Designing a minibinder against the protease Prp

The target is the ribosomal processing cysteine protease Prp, from the Terrabacteria group.

Target sequence: MIKVDIVYSDKKFVSLLIKGHANTGDYGKDLVCAGVSAVSIGALNALEDSDKFEIKVEQGLVSLIAKEAINEHDLTVIEVMILQLKTIAMAYPNAINIKERK

Starting binder sequence: SKYEEIVKKNFGSLAKKTKEPKIQKKMSELILKYFKDAEGKDLVEAFEKLLEDEEFRELAKKMWS

Here is the predicted structure of the unmutated complex.
């Protein structure tokens, strides 16, 4: 299962962690892997001020941590990424789970 | 385009932040390929084509298997 942990503080985005694996052989698992990769890597590629974030990408892990104030462009990129991850999780609840802490 | 400039700037930065730089780099290139070709008008179709790309699907399976 892929697990997404999203942390907010005072209604501001702090961090996103995507971790885990998808079992091959479950219906739609290949699509979930592709969707999660496209959404997460695509969002990281689109950040204007990527140096203001701590970013880690490795097998079974994507981590994004805000280290400074987030500009409007990057906030929109992150909010769209979260919405798209939620959309995938709604369609495939056995493959991906999202937890938010506010 | 501005999108292309942002993405190309980030290729090097993301490669330094991964233990799988070849996989991450290939995925980023494929994402750019499809979104660049959309010419900013049909992002839904570009996204669908990316998710149907067999190389991208294989890389994504390696990422999350």
């Amino acid at each position: 299962m892929i697990k997404v942990d999203i942390v907010y503080s005072d209604k501001k985005f702090v961090s996103l962690l995507i971790k885990g694996h998808a079992n091959t052989g479950d219906y739609g698992k290949d699509l979930v892997c592709a969707g999660v990769s496209a959404v997460s890597i695509g969002a990281l590629n689109a950040l204007e001020d990527s140096d203001k974030f701590e970013i880690k990408v490795e097998q079974g892990l994507v981590s994004l941590i805000a280290k400074e104030a987030i500009n409007e462009h990057d906030l929109t990129v992150i909010e769209v990424m979260i919405l798209q991850l939620k959309t995938i999780a709604m369609a495939y609840p056995n493959a991906i789970n999202i937890k938010e802490r506010k | 385009s501005k999108y292309e400039e942002i993405v190309k700037k980030n290729f090097g930065s993301l490669a330094k932040k991964t233990k799988e730089p070849k996989i991450q780099k290939k995925m980023s290139e494929l994402i750019l390929k499809y979104f660049k070709d959309a010419e900013g008008k049909d992002l839904v179709e570009a996204f669908e084509k990316l998710l149907e790309d067999e190389e991208f699907r294989e890389l994504a399976k390696k990422m999350w298997s």

Every structure and outcome here is computed, with a model's scoring of the interface standing in for experiment.

What does F56H do to the starting binder? The mutant is inferior by the score, and the model cannot place it reliably. F56, in the binder's fourth helix, rests against target A34, S37 and A38. That small, largely nonpolar patch probably suits phenylalanine better than polar histidine. The starting design remains the incumbent.

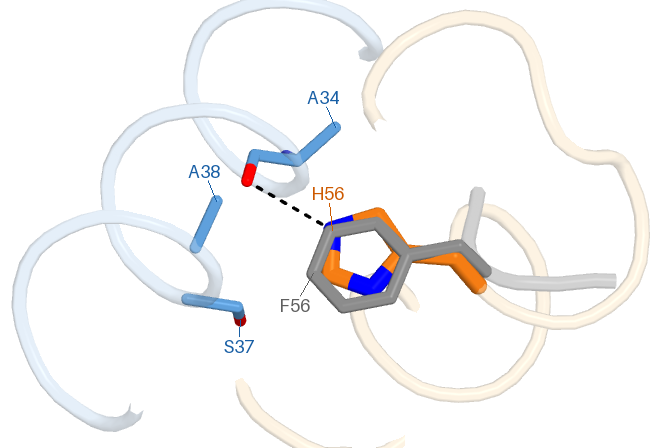
F56H beside target A34, S37 and A38, with the old side chain gray, the new one orange and target residues blue. In every panel, a dashed line is a polar contact in that particular model; the text counts only contacts that most of the models share.

How does K17V/K19G/I31Y/S65L fare? It is far less likely to bind, by the model, and its position is uncertain. In the incumbent, binder K17 and K19 make backbone hydrogen bonds to target V57, K19 forms a salt bridge with target E58, and binder I31 meets target I41 and G42. Glycine gives up the charge and tyrosine may crowd the target helix, but neither effect is isolated.

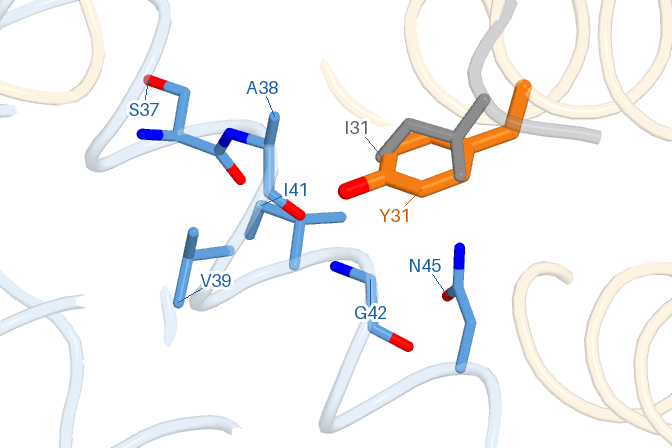
I31Y, overlaid on the incumbent's pose, near target A38, I41 and G42.

What about N10F/K19L/L50F/F56V? This set is predicted to destabilize the complex greatly, leaving no dependable arrangement. Binder N10 hydrogen-bonds to target S50 and the backbone of target N45 and L47, which a phenylalanine side chain cannot do. The salt bridge from binder K19 and the ring at 56 also go, so several causes are plausible.

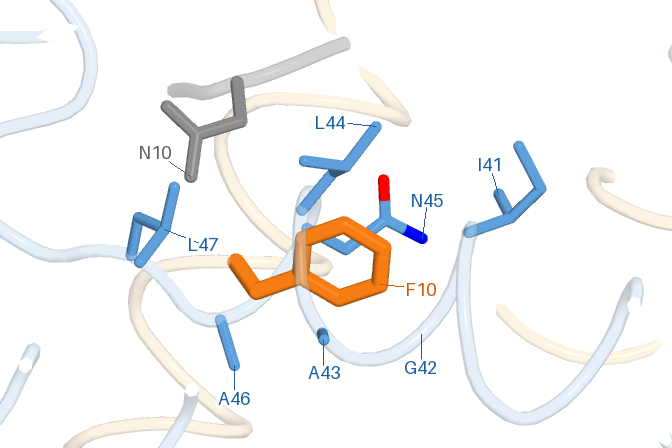
N10F, overlaid on the incumbent's pose, near target L44, N45 and L47.

Where does S13H/M27N/F56V/A60T land? Far below the incumbent by the score, with its docking unresolved. Binder M27 lies against target S37, and binder A60 against target C33 and A34. Threonine may be too bulky there, and valine may not reach across the patch F56 covers, though the substitutions cannot be judged separately.

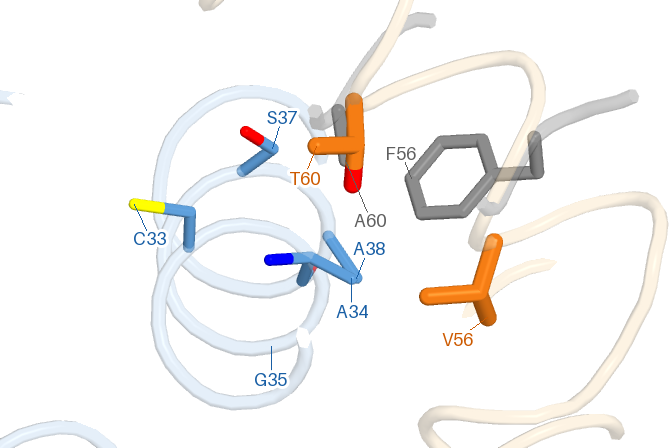
A60T and F56V by target C33, A34, S37 and A38.

What comes of I6L/V7S/T18S/E20L? The mutant is superior by the score and becomes the incumbent. Binder L6 and S18 keep their predecessors' contacts, while S7 trades side-chain packing against target N45 for a backbone hydrogen bond. Binder L20 leans on target E58 and Q59, where glutamate only grazed Q59, and removing a negative charge near E58 may help. Binder Y3 also gains target N45 and A46, although binder F47 and M63 each lose a contact. The credit belongs to the group.

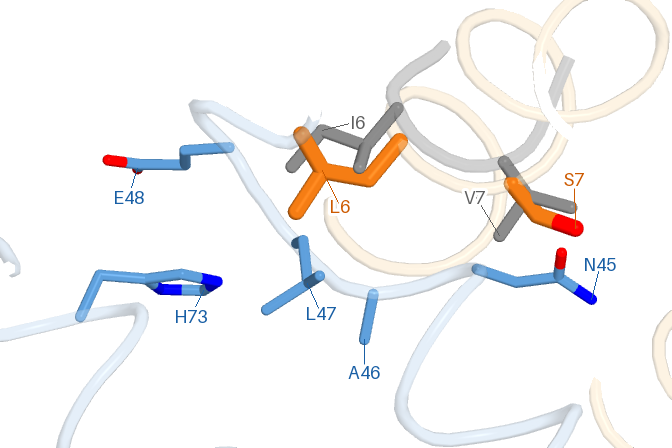
I6L and V7S alongside target N45, A46 and E48.

What happens with Y3E alone? Binding becomes far less likely, by the model, which finds no convincing placement. Binder Y3, near the start of the first helix, covers target N45 and A46. Glutamate replaces that broad ring with a charge, so the aromatic cover appears important.

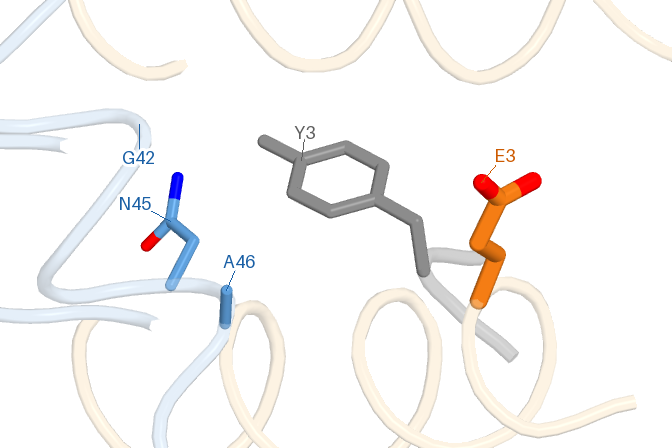
Y3E, overlaid on the incumbent's pose, near target G42, N45 and A46.

How does L6I/N10V/K17A/W64R compare? It is far inferior by the score and cannot be docked with confidence. Binder W64 sits in a mostly hydrophobic pocket that includes target I2, I18, C33, V36 and V62, an unlikely home for arginine. Valine at binder position 10 also forfeits side-chain hydrogen bonds, and either loss could matter.

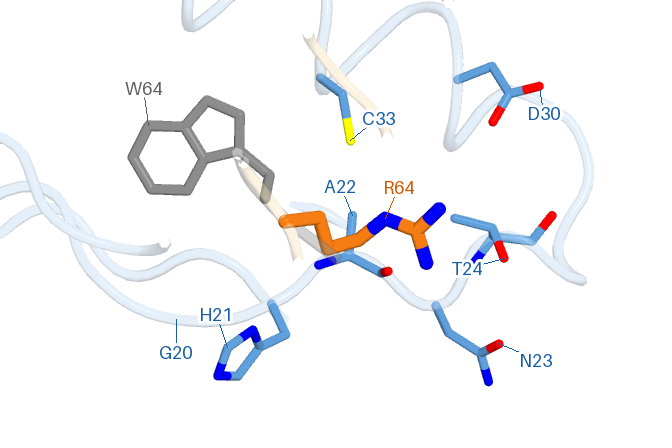
W64R, overlaid on the incumbent's pose, near target H21, A22 and C33.

What is the effect of K22E/Q24V/M27Q/R57I? It is predicted to stabilize the complex, and all four substitutions carry forward. Binder Q27 hydrogen-bonds to target S37, which methionine merely touched, and also reaches target I41. Binder V24 offers target V57 a nonpolar partner, binder I57 meets target D30, and binder position 22 stays off the interface. Nearby, binder F11 gains target N45, while a few other contacts come and go. The new hydrogen bond is an attractive explanation, but it is not tested alone.

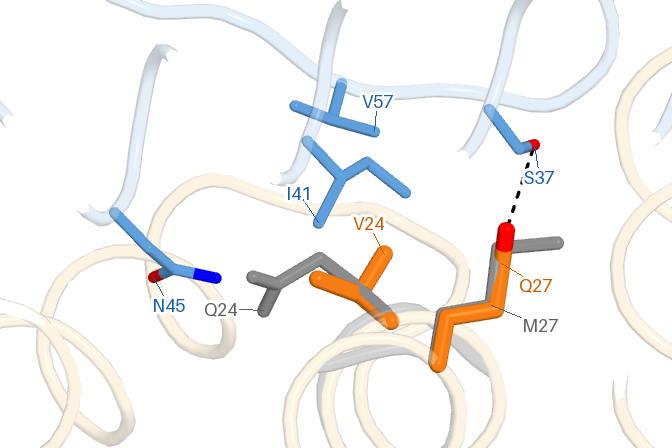
M27Q and Q24V with target S37, I41, N45 and V57.

What does the model make of Q27Y? The mutant is far less likely to bind and has no trustworthy pose. Flexible methionine and glutamine both fit at this second-helix position. A large, rigid ring may be unable to settle beside target S37 and I41 or to reproduce glutamine's hydrogen bond.

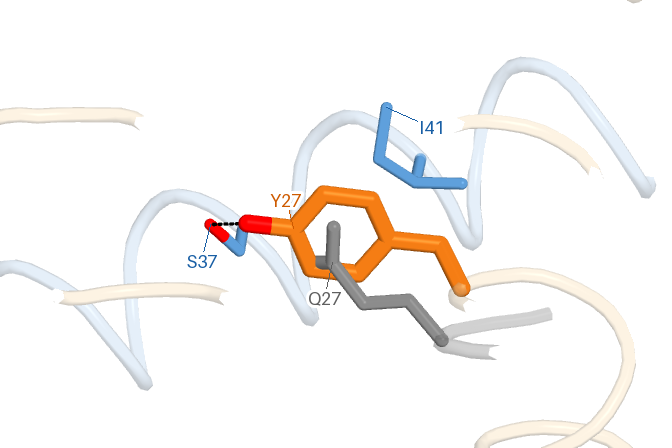
Q27Y next to target S37 and I41.

And L14A? It is predicted to destabilize the complex substantially. Binder L14 extends from the first helix to target L44, whereas alanine makes no lasting contact with the target. Shortening the side chain probably leaves a hydrophobic gap.

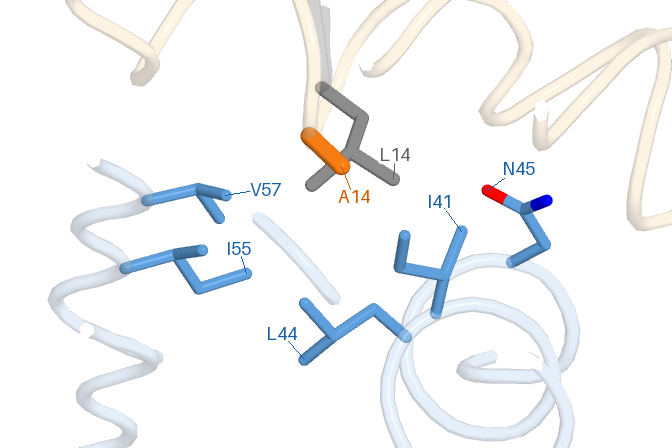
L14A facing target I41, L44, N45, I55 and V57.

Does V24I change anything? It is inferior by the score. Isoleucine touches target V57 just as valine does, and binder Y3 even regains target N45, so the contacts do not explain the decline. Valine stays.

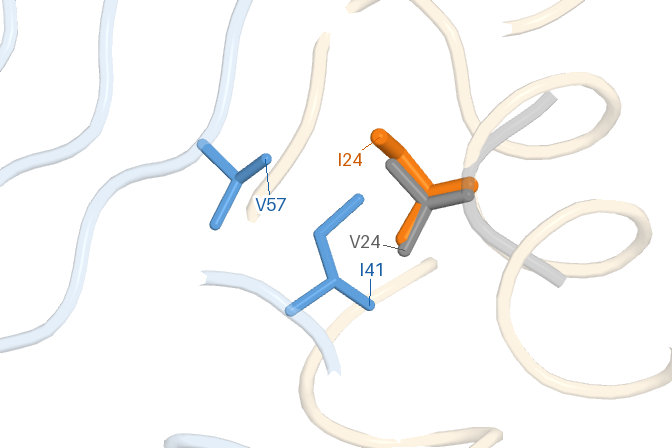
V24I near target I41 and V57.

How does Y3N/L6R/I31M/K62L turn out? By the model, it is much less likely to bind, and its orientation is unclear. Binder Y3 and L6 both lie against target A46, and polar replacements would strip away that nonpolar cover. Binder I31's fit against target I41 and G42 may change too, so no single culprit emerges.

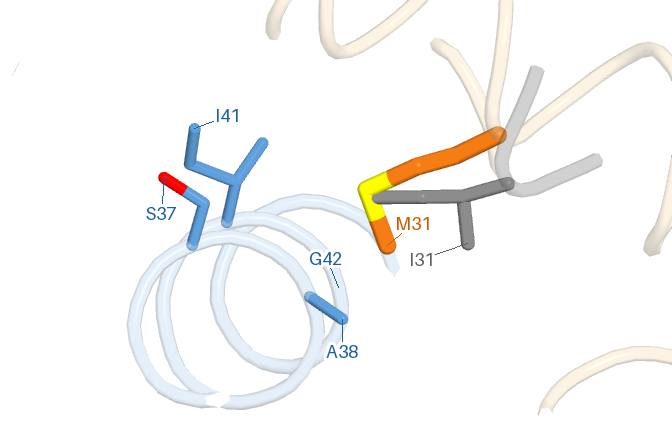
I31M beside target S37, A38, I41 and G42.

What follows from L20K/L51A/K61F/K62R? The score rates it far inferior, and no reliable complex forms in the model. Binder L51, in the third helix, reaches target L31 and A34, while binder K61 forms a salt bridge with target D30. Alanine shortens the first side chain and phenylalanine removes the second's charge, both plausible contributors.

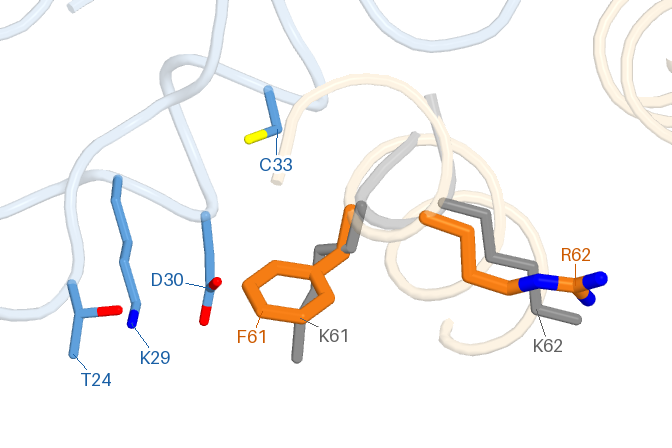
K61F and K62R near target K29, D30 and C33.

Where does F11L/K19E/Q27L/E29K stand? It is predicted to be strongly destabilizing. Binder L27 keeps target I41 but loses the hydrogen bond to S37. Binder E19 gives up lysine's contacts with target V57 and E58, perhaps because the two glutamates repel. Binder L11 no longer holds target N45, and position 29 remains away from the target. Packing gained elsewhere evidently does not make up for the combined changes.

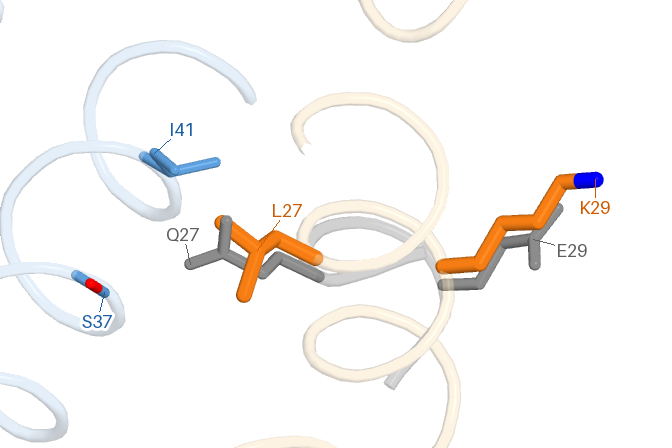
Q27L and E29K, with target S37 and I41.

What does F11I do by itself? The mutant is more likely to bind, by the model, and takes over as the incumbent. Isoleucine only brushes target N45, which phenylalanine lay against, and binder K17 loses its backbone hydrogen bond to target V57. The contacts do not account for the gain, though they suggest that a ring is unnecessary here.

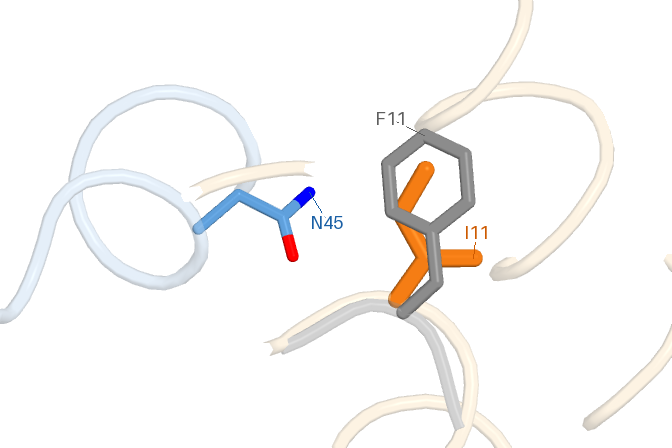
F11I near target N45.

What about W64F? It is far inferior by the score. Phenylalanine occupies the same pocket and keeps the backbone bond to target A22, but it loses target L61 and V62 and the hydrogen bond to S37. Binder Q27 also slips away from target I41. The pocket seems to favor tryptophan's larger ring and its NH donor.

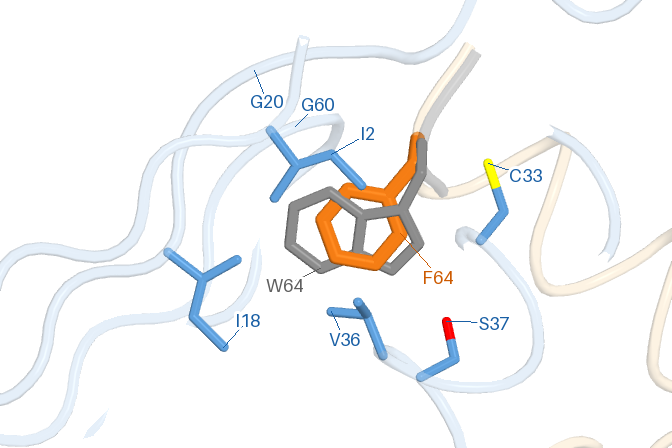
W64F among target I2, I18, C33, V36, S37 and G60.

How does L6I fare on its own? It is about level by the score, so the incumbent keeps leucine. Both side chains meet target A46 and E48, although the mutant loses binder K2's contact with target H73 and binder S7's backbone bond to target N45. This tolerance suggests that the earlier gain involving I6L came from its companion substitutions.

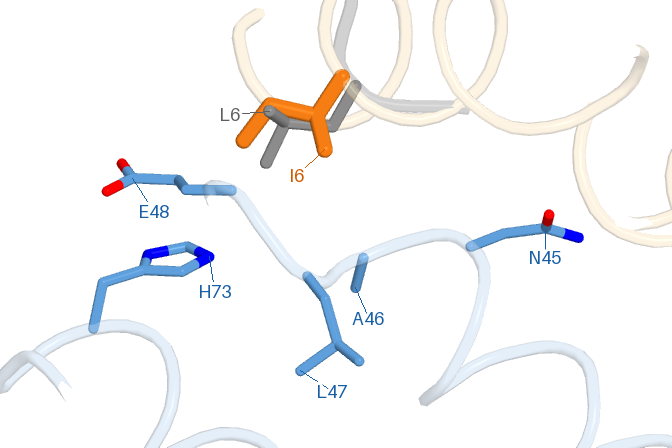
L6I beside target A46, E48 and H73.

What results from N10S/I11V/L20I/M63I? The model finds it far less likely to bind. Binder S10 still bonds to target N45 but no longer reaches L47 or S50. Binder I63 keeps its backbone bond to target G60 while losing V57, binder I20 shifts from target Q59 to V57 and E58, and binder V11 remains marginal. The thinner hydrogen-bond network at position 10 is a reasonable but unproven cause.

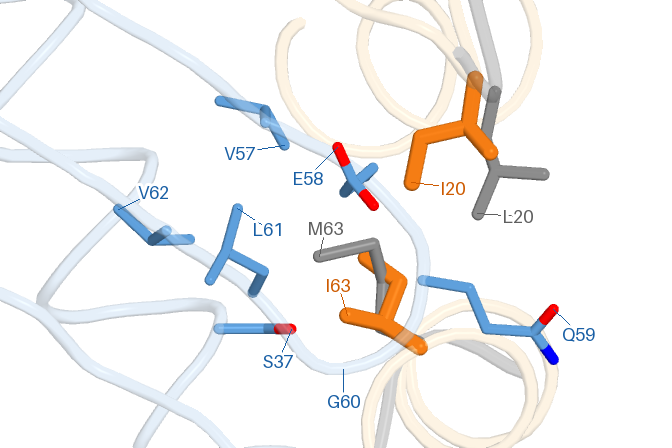
M63I and L20I along target V57, E58, Q59 and G60.

The best design overall is the F11I mutant, which is far superior to the start by the score and has a confidently predicted interface. In full, it carries I6L/V7S/F11I/T18S/E20L/K22E/Q24V/M27Q/R57I.

Final binder sequence: SKYEELSKKNIGSLAKKSKLPEIVKKQSELILKYFKDAEGKDLVEAFEKLLEDEEFIELAKKMWS

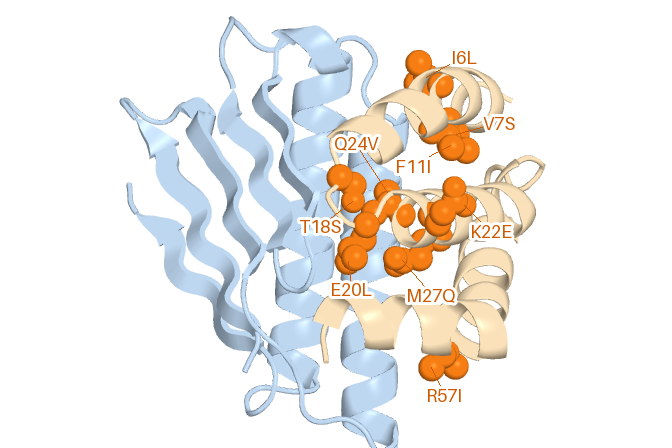
The final complex, with the target pale blue, the binder pale orange and side chains that differ from the start as orange spheres.

The predictions favor a binder that fills the pocket around target I2, I18, V36 and V62 with tryptophan at position 64, and covers the target helix from A34 to A46 with nonpolar side chains. Single substitutions support phenylalanine at binder position 56 over target A34 and A38, leucine at 14 against target L44, and tyrosine at 3 over target A46. They also favor valine over isoleucine at binder position 24 and isoleucine over phenylalanine at 11, while 6 accepts leucine or isoleucine.

The favored designs surround this packing with polar partners: binder Q27 for target S37, binder N10 for target S50 and the nearby backbone, and binder K19 and K61 for target E58 and D30. Binder I31, L51 and A60 complete the nonpolar face. Evidence for these positions is less direct, since it comes mostly from grouped substitutions. The model argues against shrinking binder residues 14 or 64, putting glutamate at 3 or histidine at 56, and introducing a bulky ring at 27.